The target, a DUF86 domain-containing protein from Acidithiobacillaceae: MPESSELMSALDAVHGRIEVLARRQATGMALPELVAAAVEEAAAMLRIMLSAEHKSYTSDADLLALWKALVKGSPHWNTIRDNCRELIYYQNCLRAERGDALPTRPDRMVMHTLRHIHLYLRSYVEQHGGGQV

The starting binder, an antibody Fv: VH: EVQLVQSGAEVKKPGASVKVSCKASGYTFTSYYMHWVRQAPGQGLEWIGGIYPEFGAEFYRRKFQGRVTMTADTSTSTVYMELSSLRSEDTAVYYCARTGDSGYALAYWGQGTLVTVSS VL: DVQVTQSPSSLSASVGDRVTITCRSSESPLLRVDDDDVSWYLHKPGKAPQLLIYEASNRASGVPDRFSGSGSGTDFTLTISSLQPEDFATYYCQQDIGHRWTFGQGTKVEIK

This is the structural model for those sequences.
């Protein structure tokens, strides 16, 4: 019960940062900065879940490493696999100067992806994180 | 059991639009991407795009951008693909397909919908 | 867009033969998220495609062990160790990079 309430609070804090990021996106935040921020927030959510699942990760693990650690032995996390891979793909495109390989409105896709990860994780914690509050 | 059931065959004239449906059952509809793939006569498989039903997030192959629209109706667990400004080369069997539980591969496929575009 | 090229485009073989099909991606290694993002499908006329191999080397549920996949990075291989009558079909590889699914042009396996 207390652990579930603490997880919900941590995920709610990330949600607050996601909504701030959404407002910055709507006012013209540069795409490389937006993608970098999105990768950091996705990583923050995965770290919360890794700690809750008692799984270890290195302090310098990137988003892909965090996702691989989380999914090991727990295939239900595959549901957000595409979302994590999509953010990494955007980052790779920008680093390689391949903006032509990005989808239409990648700024909107980034925000949809972040919100999806948050909603999935929050719903998972509500169902599986313990007793009633 | 996962099942994807598509709407029936369509015959269209050039310049028209077609809307193909894919009704899903046996799984949590909103938790998986749905993709559309086609095969023209004598040609290979061609990916068109996909949609994530929970948020209506859609992505299309660049070739189809501007002519294709994908939508989802969560109340009926149905995905739609609409292709506009039809040409004879759009004659094909259109498939919906869902990703598997263990990766990105397209593990579950609809039966296909033949769309014929002819004068 | 990414191109995925299969080799050969067609082949003739007999029941019991070992068949090897290759798949090569034009996508830059810098854009890849994983190095095993290829799957293989079997397709017969009038039927939906059937997934055979995912993540380069994993057999899908119900797929016989005569089918195997290998490779990483840009070069991938599907092997059928002993061809059976039901294996005469067209085979497709498919690369998945960031929700961009690209199929190879197909390899038609015909009875000799």
């Amino acid at each position: 019960m207390p652990e579930s309430s603490e997880l919900m609070s941590a995920l709610d804090a990330v949600h607050g940062r996601i909504e701030v990021l959404a407002r910055r996106q709507a006012t013209g935040m540069a795409l490389p900065e937006l993608v970098a921020a999105a990768v950091e927030e996705a990583a923050a959510m995965l770290r919360i879940m890794l700690s809750a699942e008692h799984k270890s990760y290195t302090s310098d693990a990137d988003l892909l490493a965090l996702w691989k650690a989380l999914v090991k032995g727990s295939p239900h996390w595959n549901t957000i696999r595409d979302n994590c891979r999509e953010l990494i793909y955007y980052q790779n495109c920008l680093r390689a100067e391949r903006g032509d390989a990005l989808p239409t409105r990648p700024d909107r896709m980034v925000m949809h992806t972040l919100r999806h990860i948050h909603l999935y994780l929050r719903s998972y914690v509500e169902q599986h994180g313990g007793g009633q509050v | 059991e996962v099942q994807l059931v598509q709407s029936g065959a369509e015959v269209k004239k050039p310049g028209a639009s077609v809307k193909v449906s894919c009704k899903a059952s046996g799984y949590t509809f909103t938790s998986y991407y749905m993709h559309w793939v086609r095969q023209a006569p004598g040609q290979g498989l061609e990916w068109i795009g996909g949609i994530y039903p929970e948020f209506g997030a859609e992505f299309y192959r660049r070739k189809f951008q501007g002519r294709v629209t994908m939508t989802a109706d969560t109340s009926t667990s149905t995905v739609y693909m609409e292709l506009s400004s039809l040409r004879s080369e759009d004659t094909a069997v259109y498939y919906c397909a869902r990703t598997g539980d263990s990766g990105y591969a397209l593990a579950y496929w609809g039966q296909g919908t033949l769309v014929t575009v002819s004068s | 867009d990414v191109q995925v090229t299969q080799s050969p485009s067609s082949l003739s073989a007999s029941v019991g033969d070992r068949v090897t099909i290759t798949c090569r991606s034009s996508e830059s290694p810098l854009l890849r998220v994983d190095d095993d993002d290829v799957s293989w499908y079997l397709h017969k006329p009038g039927k939906a495609p059937q997934l055979l191999i995912y993540e380069a080397s994993n057999r899908a549920s119900g797929v016989p062990d005569r089918f195997s996949g290998s490779g990483s990075g840009t070069d991938f291989t599907l092997t059928i160790s002993s061809l059976q009558p039901e294996d005469f079909a067209t085979y497709y590889c498919q690369q998945d990079i960031g929700h961009r699914w690209t199929f190879g042009q197909g390899t038609k396996v015909e009875i000799k």

The site was largely helical, with a charged patch (Arg81, Asp82, Arg85, Glu86) and packing surfaces around Tyr89 and Met109. Binder residues are marked VH or VL, and unmarked residues belong to the target; numbering is sequential along each chain. All structures and binding outcomes here were computed, not measured.

The first mutant carried VH p.Tyr104Lys in CDR-H3, where the tyrosine had lain against Asp82 and hydrogen-bonded to Arg81 and Arg85. In the prediction, it looked like neither a better nor a worse binder than the start, which remained the running best. The lysine still touched Arg81 but put a positive charge beside both arginines. The contacts did not explain why this was tolerated.

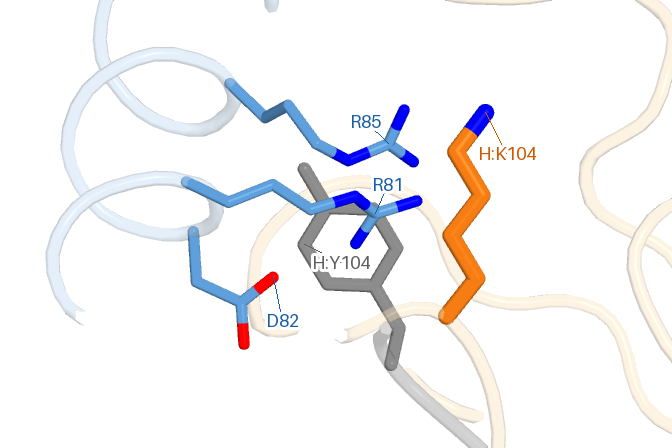
VH p.Tyr104Lys, with the old side chain gray, the new one orange, and target residues Arg81, Asp82 and Arg85 blue. These views use one predicted model apiece and draw its polar contacts as dashes; the discussion ignores those that don't recur across predictions.

VL p.Leu30Ser, p.Val33His and p.His99Arg came together. In CDR-L1, the leucine had touched Ala96, and the valine Arg85, Ile88 and Tyr89; the CDR-L3 histidine had hydrogen-bonded to Asp82 and Glu86. In their presence, predicted binding appeared diminished. VL Arg99 formed a salt bridge with Glu86, but VL Ser30 only grazed Asn92 and VL His33 kept just Ile88. Lost nonpolar packing may have outweighed the new charge pair.

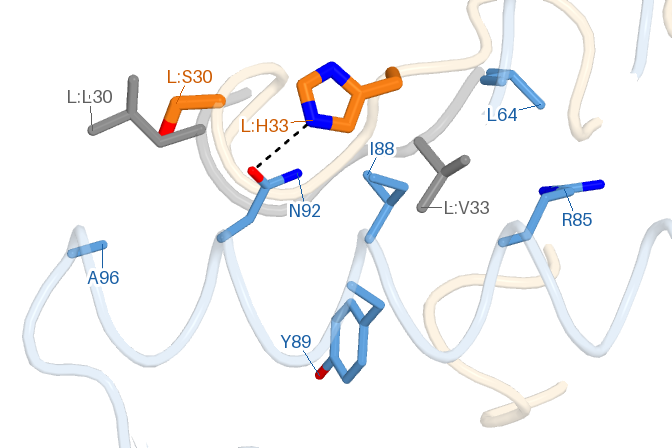
VL p.Val33His and p.Leu30Ser near Arg85, Ile88, Tyr89, Asn92 and Ala96.

VL p.Asp34Thr and p.Asp37Thr removed two CDR-L1 acids, the first paired with Arg85 and the second hardly reaching it. This mutant was predicted to bind about equally and was not kept. VL Thr34 hydrogen-bonded to Arg81 and VL Thr37 rested on Arg85, perhaps compensating for the lost salt bridge.

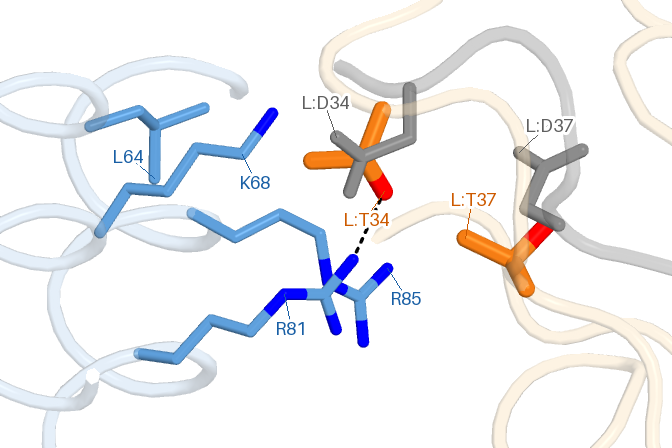
VL p.Asp34Thr and p.Asp37Thr near Leu64, Lys68, Arg81 and Arg85.

VH p.Phe55Leu changed a CDR-H2 residue lying against His116 and Leu119, while VL p.His99Phe replaced the histidine bonded to Asp82 and Glu86. Under these mutations, computed affinity moved upward, making this the running best. The leucine kept both neighbours. The phenylalanine spread over Asp82, Asn83, Glu86 and Met109, with its backbone bonded to Glu86. That broader packing may have helped, although this mutant could not separate the two changes.

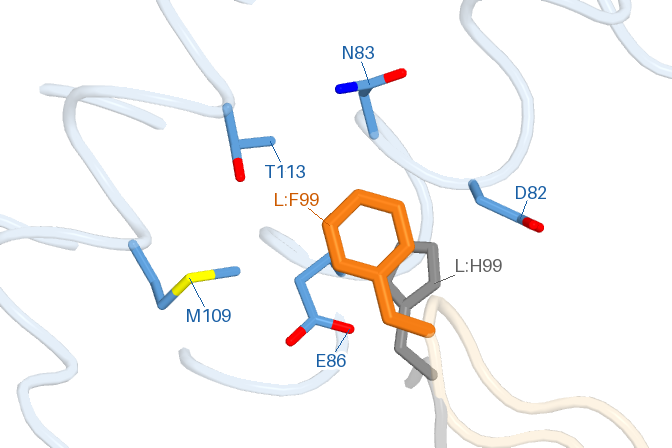
VL p.His99Phe among Asp82, Asn83, Glu86 and Met109.

On that background came VH p.Tyr52Ser with VL p.Leu31Asp and p.Gly98His. The CDR-H2 tyrosine had touched Thr79 and His116, and the CDR-L1 leucine Asn92, Cys93 and Arg98; the CDR-L3 glycine had skimmed Asp82, Arg85 and Glu86. The mutant was expected to show far weaker binding than the running best. The binder shifted and VL His98 met Tyr89, while neither the serine nor the aspartate found a stable partner. Replacing a packed leucine with a charge was one plausible cost.

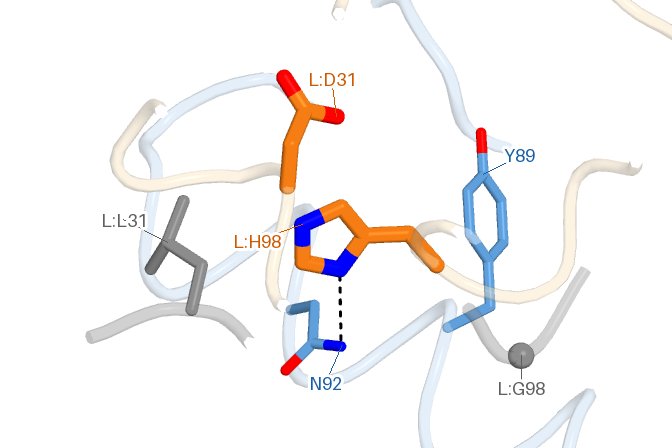
VL p.Leu31Asp and p.Gly98His near Tyr89 and Asn92, with the old binder superimposed on the new pose.

VL p.Gly98His was then paired with VL p.Phe99Arg, replacing the lightly engaged glycine and the ring that spanned Asp82, Asn83, Glu86 and Met109. This was one to drop, with far worse predicted binding. Again the binder moved and the histidine met Tyr89. The arginine paired with Glu86 but gave up Asn83 and Met109, so the salt bridge may have been a poor substitute for the ring, though the histidine could also have been responsible.

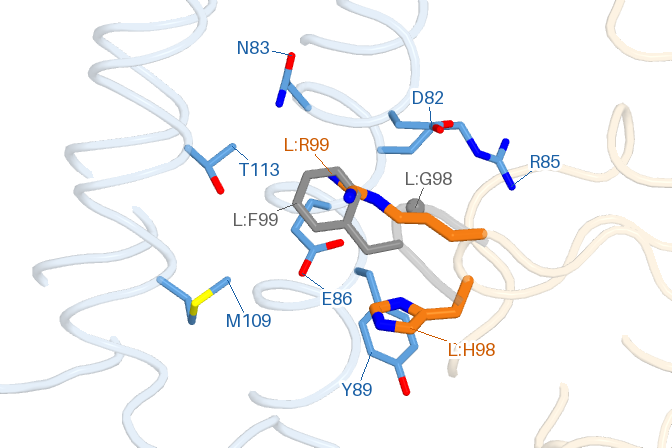
VL p.Phe99Arg and p.Gly98His near Asp82, Asn83, Glu86, Tyr89 and Met109.

The next mutant combined VH p.Tyr104Asn with VL p.Leu31Ile and p.Phe99Met. By now the tyrosine only brushed Asn78 and Arg81, while the leucine sat by Cys93 and the phenylalanine reached from Asp82 to Met109. As modelled, it looked like a worse binder than the running best. The asparagine bonded to Arg81 and the isoleucine added Tyr89, but the methionine held only Asp82 and Glu86. A flexible chain possibly covered this surface less well than a flat ring.

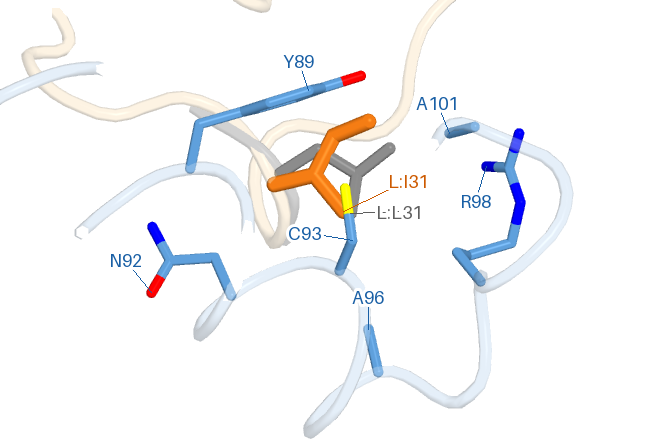
VL p.Leu31Ile beside Tyr89, Asn92, Cys93 and Arg98.

VH p.Tyr33Gln and VL p.Arg100Tyr followed. The CDR-H1 tyrosine had touched Thr79 and hydrogen-bonded to Asn83 and His116; the CDR-L3 arginine had paired with Glu86 and leaned on Tyr89. With both mutations present, computed binding appeared greatly diminished. The binder could not be placed reliably, so there were no new contacts to interpret, and either loss might have mattered.

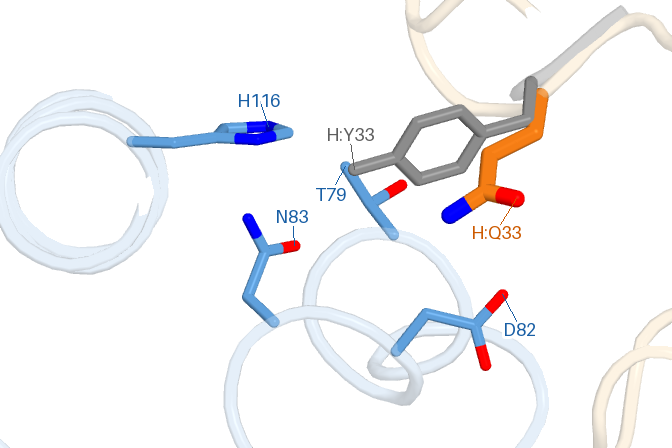
VH p.Tyr33Gln near Thr79, Asp82, Asn83 and His116, with the mutant superimposed on the earlier pose.

VH p.Tyr52Ser then appeared alone, removing the ring that touched Thr79 and His116. By prediction it bound about equally, and the tyrosine stayed. The serine made no lasting contact, suggesting that the ring contributed little in this pose and that the earlier triple mutant containing it had suffered mainly from its VL changes.

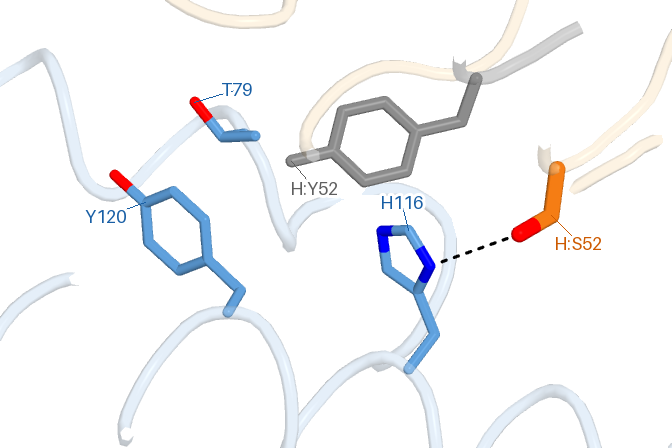
VH p.Tyr52Ser near Thr79, His116 and Tyr120.

VL p.Gly98Val added a side chain where glycine had scarcely reached Asp82, Arg85 and Glu86. Under this mutation, predicted affinity rose, and the mutant became the running best. The valine nestled against Arg85, Glu86 and Tyr89, probably filling space that suited a compact nonpolar group better than histidine. The binder also shifted: VH Tyr33 left Asn83 and His116 for Glu86 and Met109, and VH Tyr52 reached Met109. Part of the gain may therefore have arisen away from the mutation.

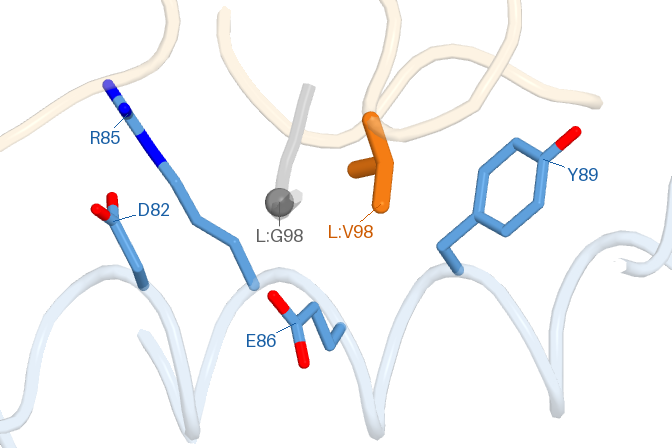
VL p.Gly98Val among Asp82, Arg85, Glu86 and Tyr89.

VH p.Tyr52Lys, p.Phe59Tyr and p.Tyr104Phe were tried in this new arrangement. VH Tyr52 had touched Met109 and bonded to His112, VH Phe59 had rested on Pro103, and VH Tyr104 had bonded to Glu86 and the Asp82 backbone. Much weaker binding than the running best was expected. The lysine made only glancing contacts, VH Tyr59 had no steady partner, and VH Phe104 kept its packing without the hydrogen bonds. Any of these losses could have contributed.

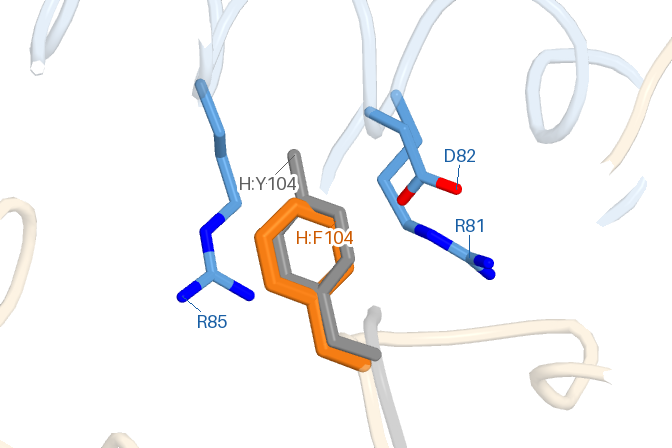
VH p.Tyr104Phe near Arg81, Asp82 and Arg85, with the old binder superimposed on the new pose.

VH p.Tyr52Met and p.Phe59Ser removed two CDR-H2 rings, the first from Met109 and His112, the second from Pro103. The mutant was dropped, as its modelled binding was far worse. The methionine kept Met109 but lost His112, and the serine still touched Pro103. The missing hydrogen bond and aromatic surface were likely costs.

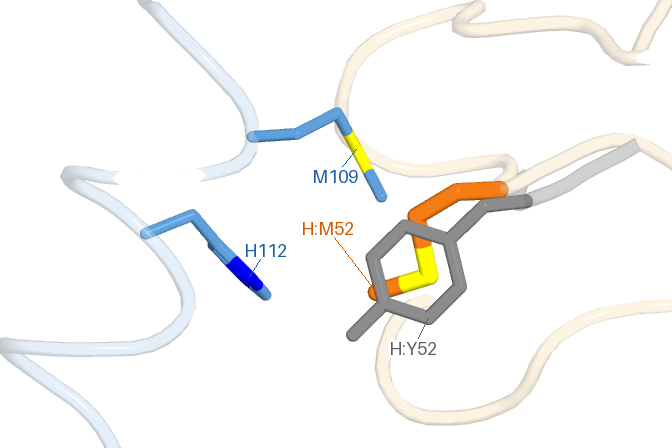
VH p.Tyr52Met beside Met109 and His112.

VH p.Leu55Phe restored the starting residue where leucine now lay against Arg108, Met109 and His112, its backbone bonded to Arg105. In the computation, it looked like a worse binder than the running best. Phenylalanine kept all the same partners, so contacts did not explain the difference; leucine's shape may simply have fitted better.

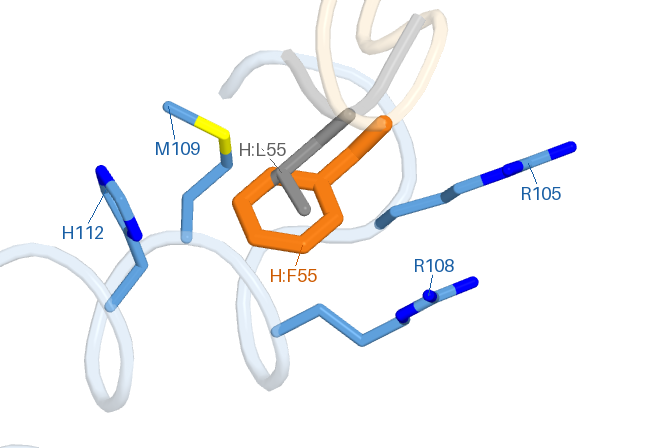
VH p.Leu55Phe among Arg105, Arg108, Met109 and His112.

VH p.Tyr33Phe and p.Leu55Pro were joined by VL p.Leu31Tyr. VH Tyr33 had bonded to Glu86 and touched Met109, VH Leu55 had held Arg105 and the adjoining helix, and VL Leu31 had touched Cys93 and Arg98. In their presence, predicted binding appeared sharply diminished. VH Phe33 lost steady contact and VL Tyr31 merely grazed Tyr89. The proline kept its packing but lost the Arg105 bond, perhaps because proline constrains the backbone and lacks an amide hydrogen. No single mutation could be blamed.

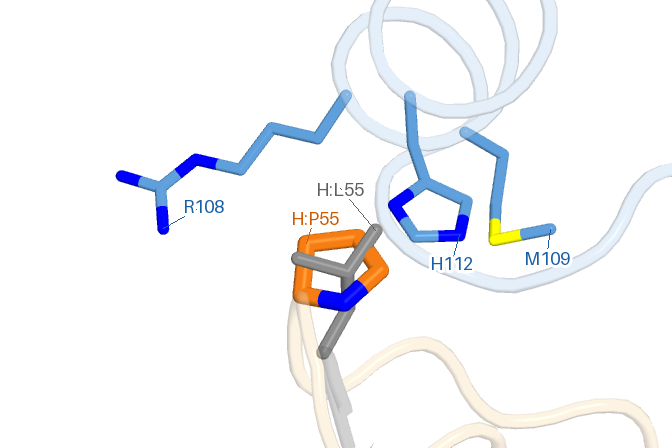
VH p.Leu55Pro beside Arg108, Met109 and His112.

VH p.Gly103Arg came with VL p.Asp34Glu and p.Arg100Ile. The CDR-H3 glycine had bonded to Asp82 through its backbone, the aspartate had paired with Lys68, Arg81 and Arg85, and VL Arg100 had touched Tyr89 close to the like-charged Arg98. This mutant was predicted to bind better and became the running best. VH Arg103 kept the backbone bond and added a salt bridge to Glu86. VL Glu34 retained both arginines and traded Lys68 for packing against Leu64, while VL Ile100 only brushed Tyr89 and Ala101. Better charge matching was a plausible reason, though no mutation was tested alone.

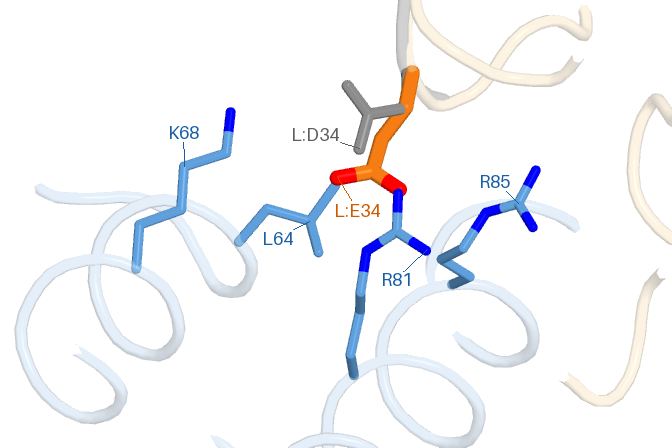
VL p.Asp34Glu near Leu64, Lys68, Arg81 and Arg85.

That mutant was the overall best, with a confidently modelled interface and far better predicted binding than the start. It carried VH p.Phe55Leu and p.Gly103Arg, together with VL p.Asp34Glu, p.Gly98Val, p.His99Phe and p.Arg100Ile.

Its sequence: VH: EVQLVQSGAEVKKPGASVKVSCKASGYTFTSYYMHWVRQAPGQGLEWIGGIYPELGAEFYRRKFQGRVTMTADTSTSTVYMELSSLRSEDTAVYYCARTGDSRYALAYWGQGTLVTVSS VL: DVQVTQSPSSLSASVGDRVTITCRSSESPLLRVEDDDVSWYLHKPGKAPQLLIYEASNRASGVPDRFSGSGSGTDFTLTISSLQPEDFATYYCQQDIVFIWTFGQGTKVEIK

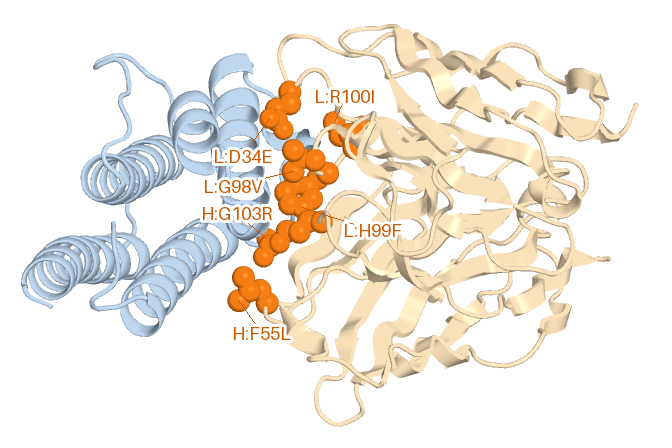
The whole final complex, with the target pale blue, the binder pale orange, and side chains that differ from the start as orange spheres.

The predictions favored nonpolar packing around Tyr89, supplied by VL Val33, VL Ile97, VL Val98 and VL Phe99, and extended toward Cys93 and Ala96 by leucines at VL 30 and 31. Around Met109, they favored leucine at VH 55 and tyrosines at VH 33 and 52, which hydrogen-bonded to Glu86 and His112 respectively, with VH Phe59 against Pro103. At the charged patch, acids such as VL Glu34 and VL Asp96 faced Arg85, while VH Arg103 and VH Tyr104 engaged Asp82 and Glu86.

Single mutations supported only valine over glycine at VL 98 and leucine over phenylalanine at VH 55. More tentatively, the combined mutants argued against polar replacements for the CDR-L1 packing residues, histidine at VL 98, giving up the ring at VL 99, placing positive charge beside Arg98, and removing the VH aromatics once the pose had engaged them.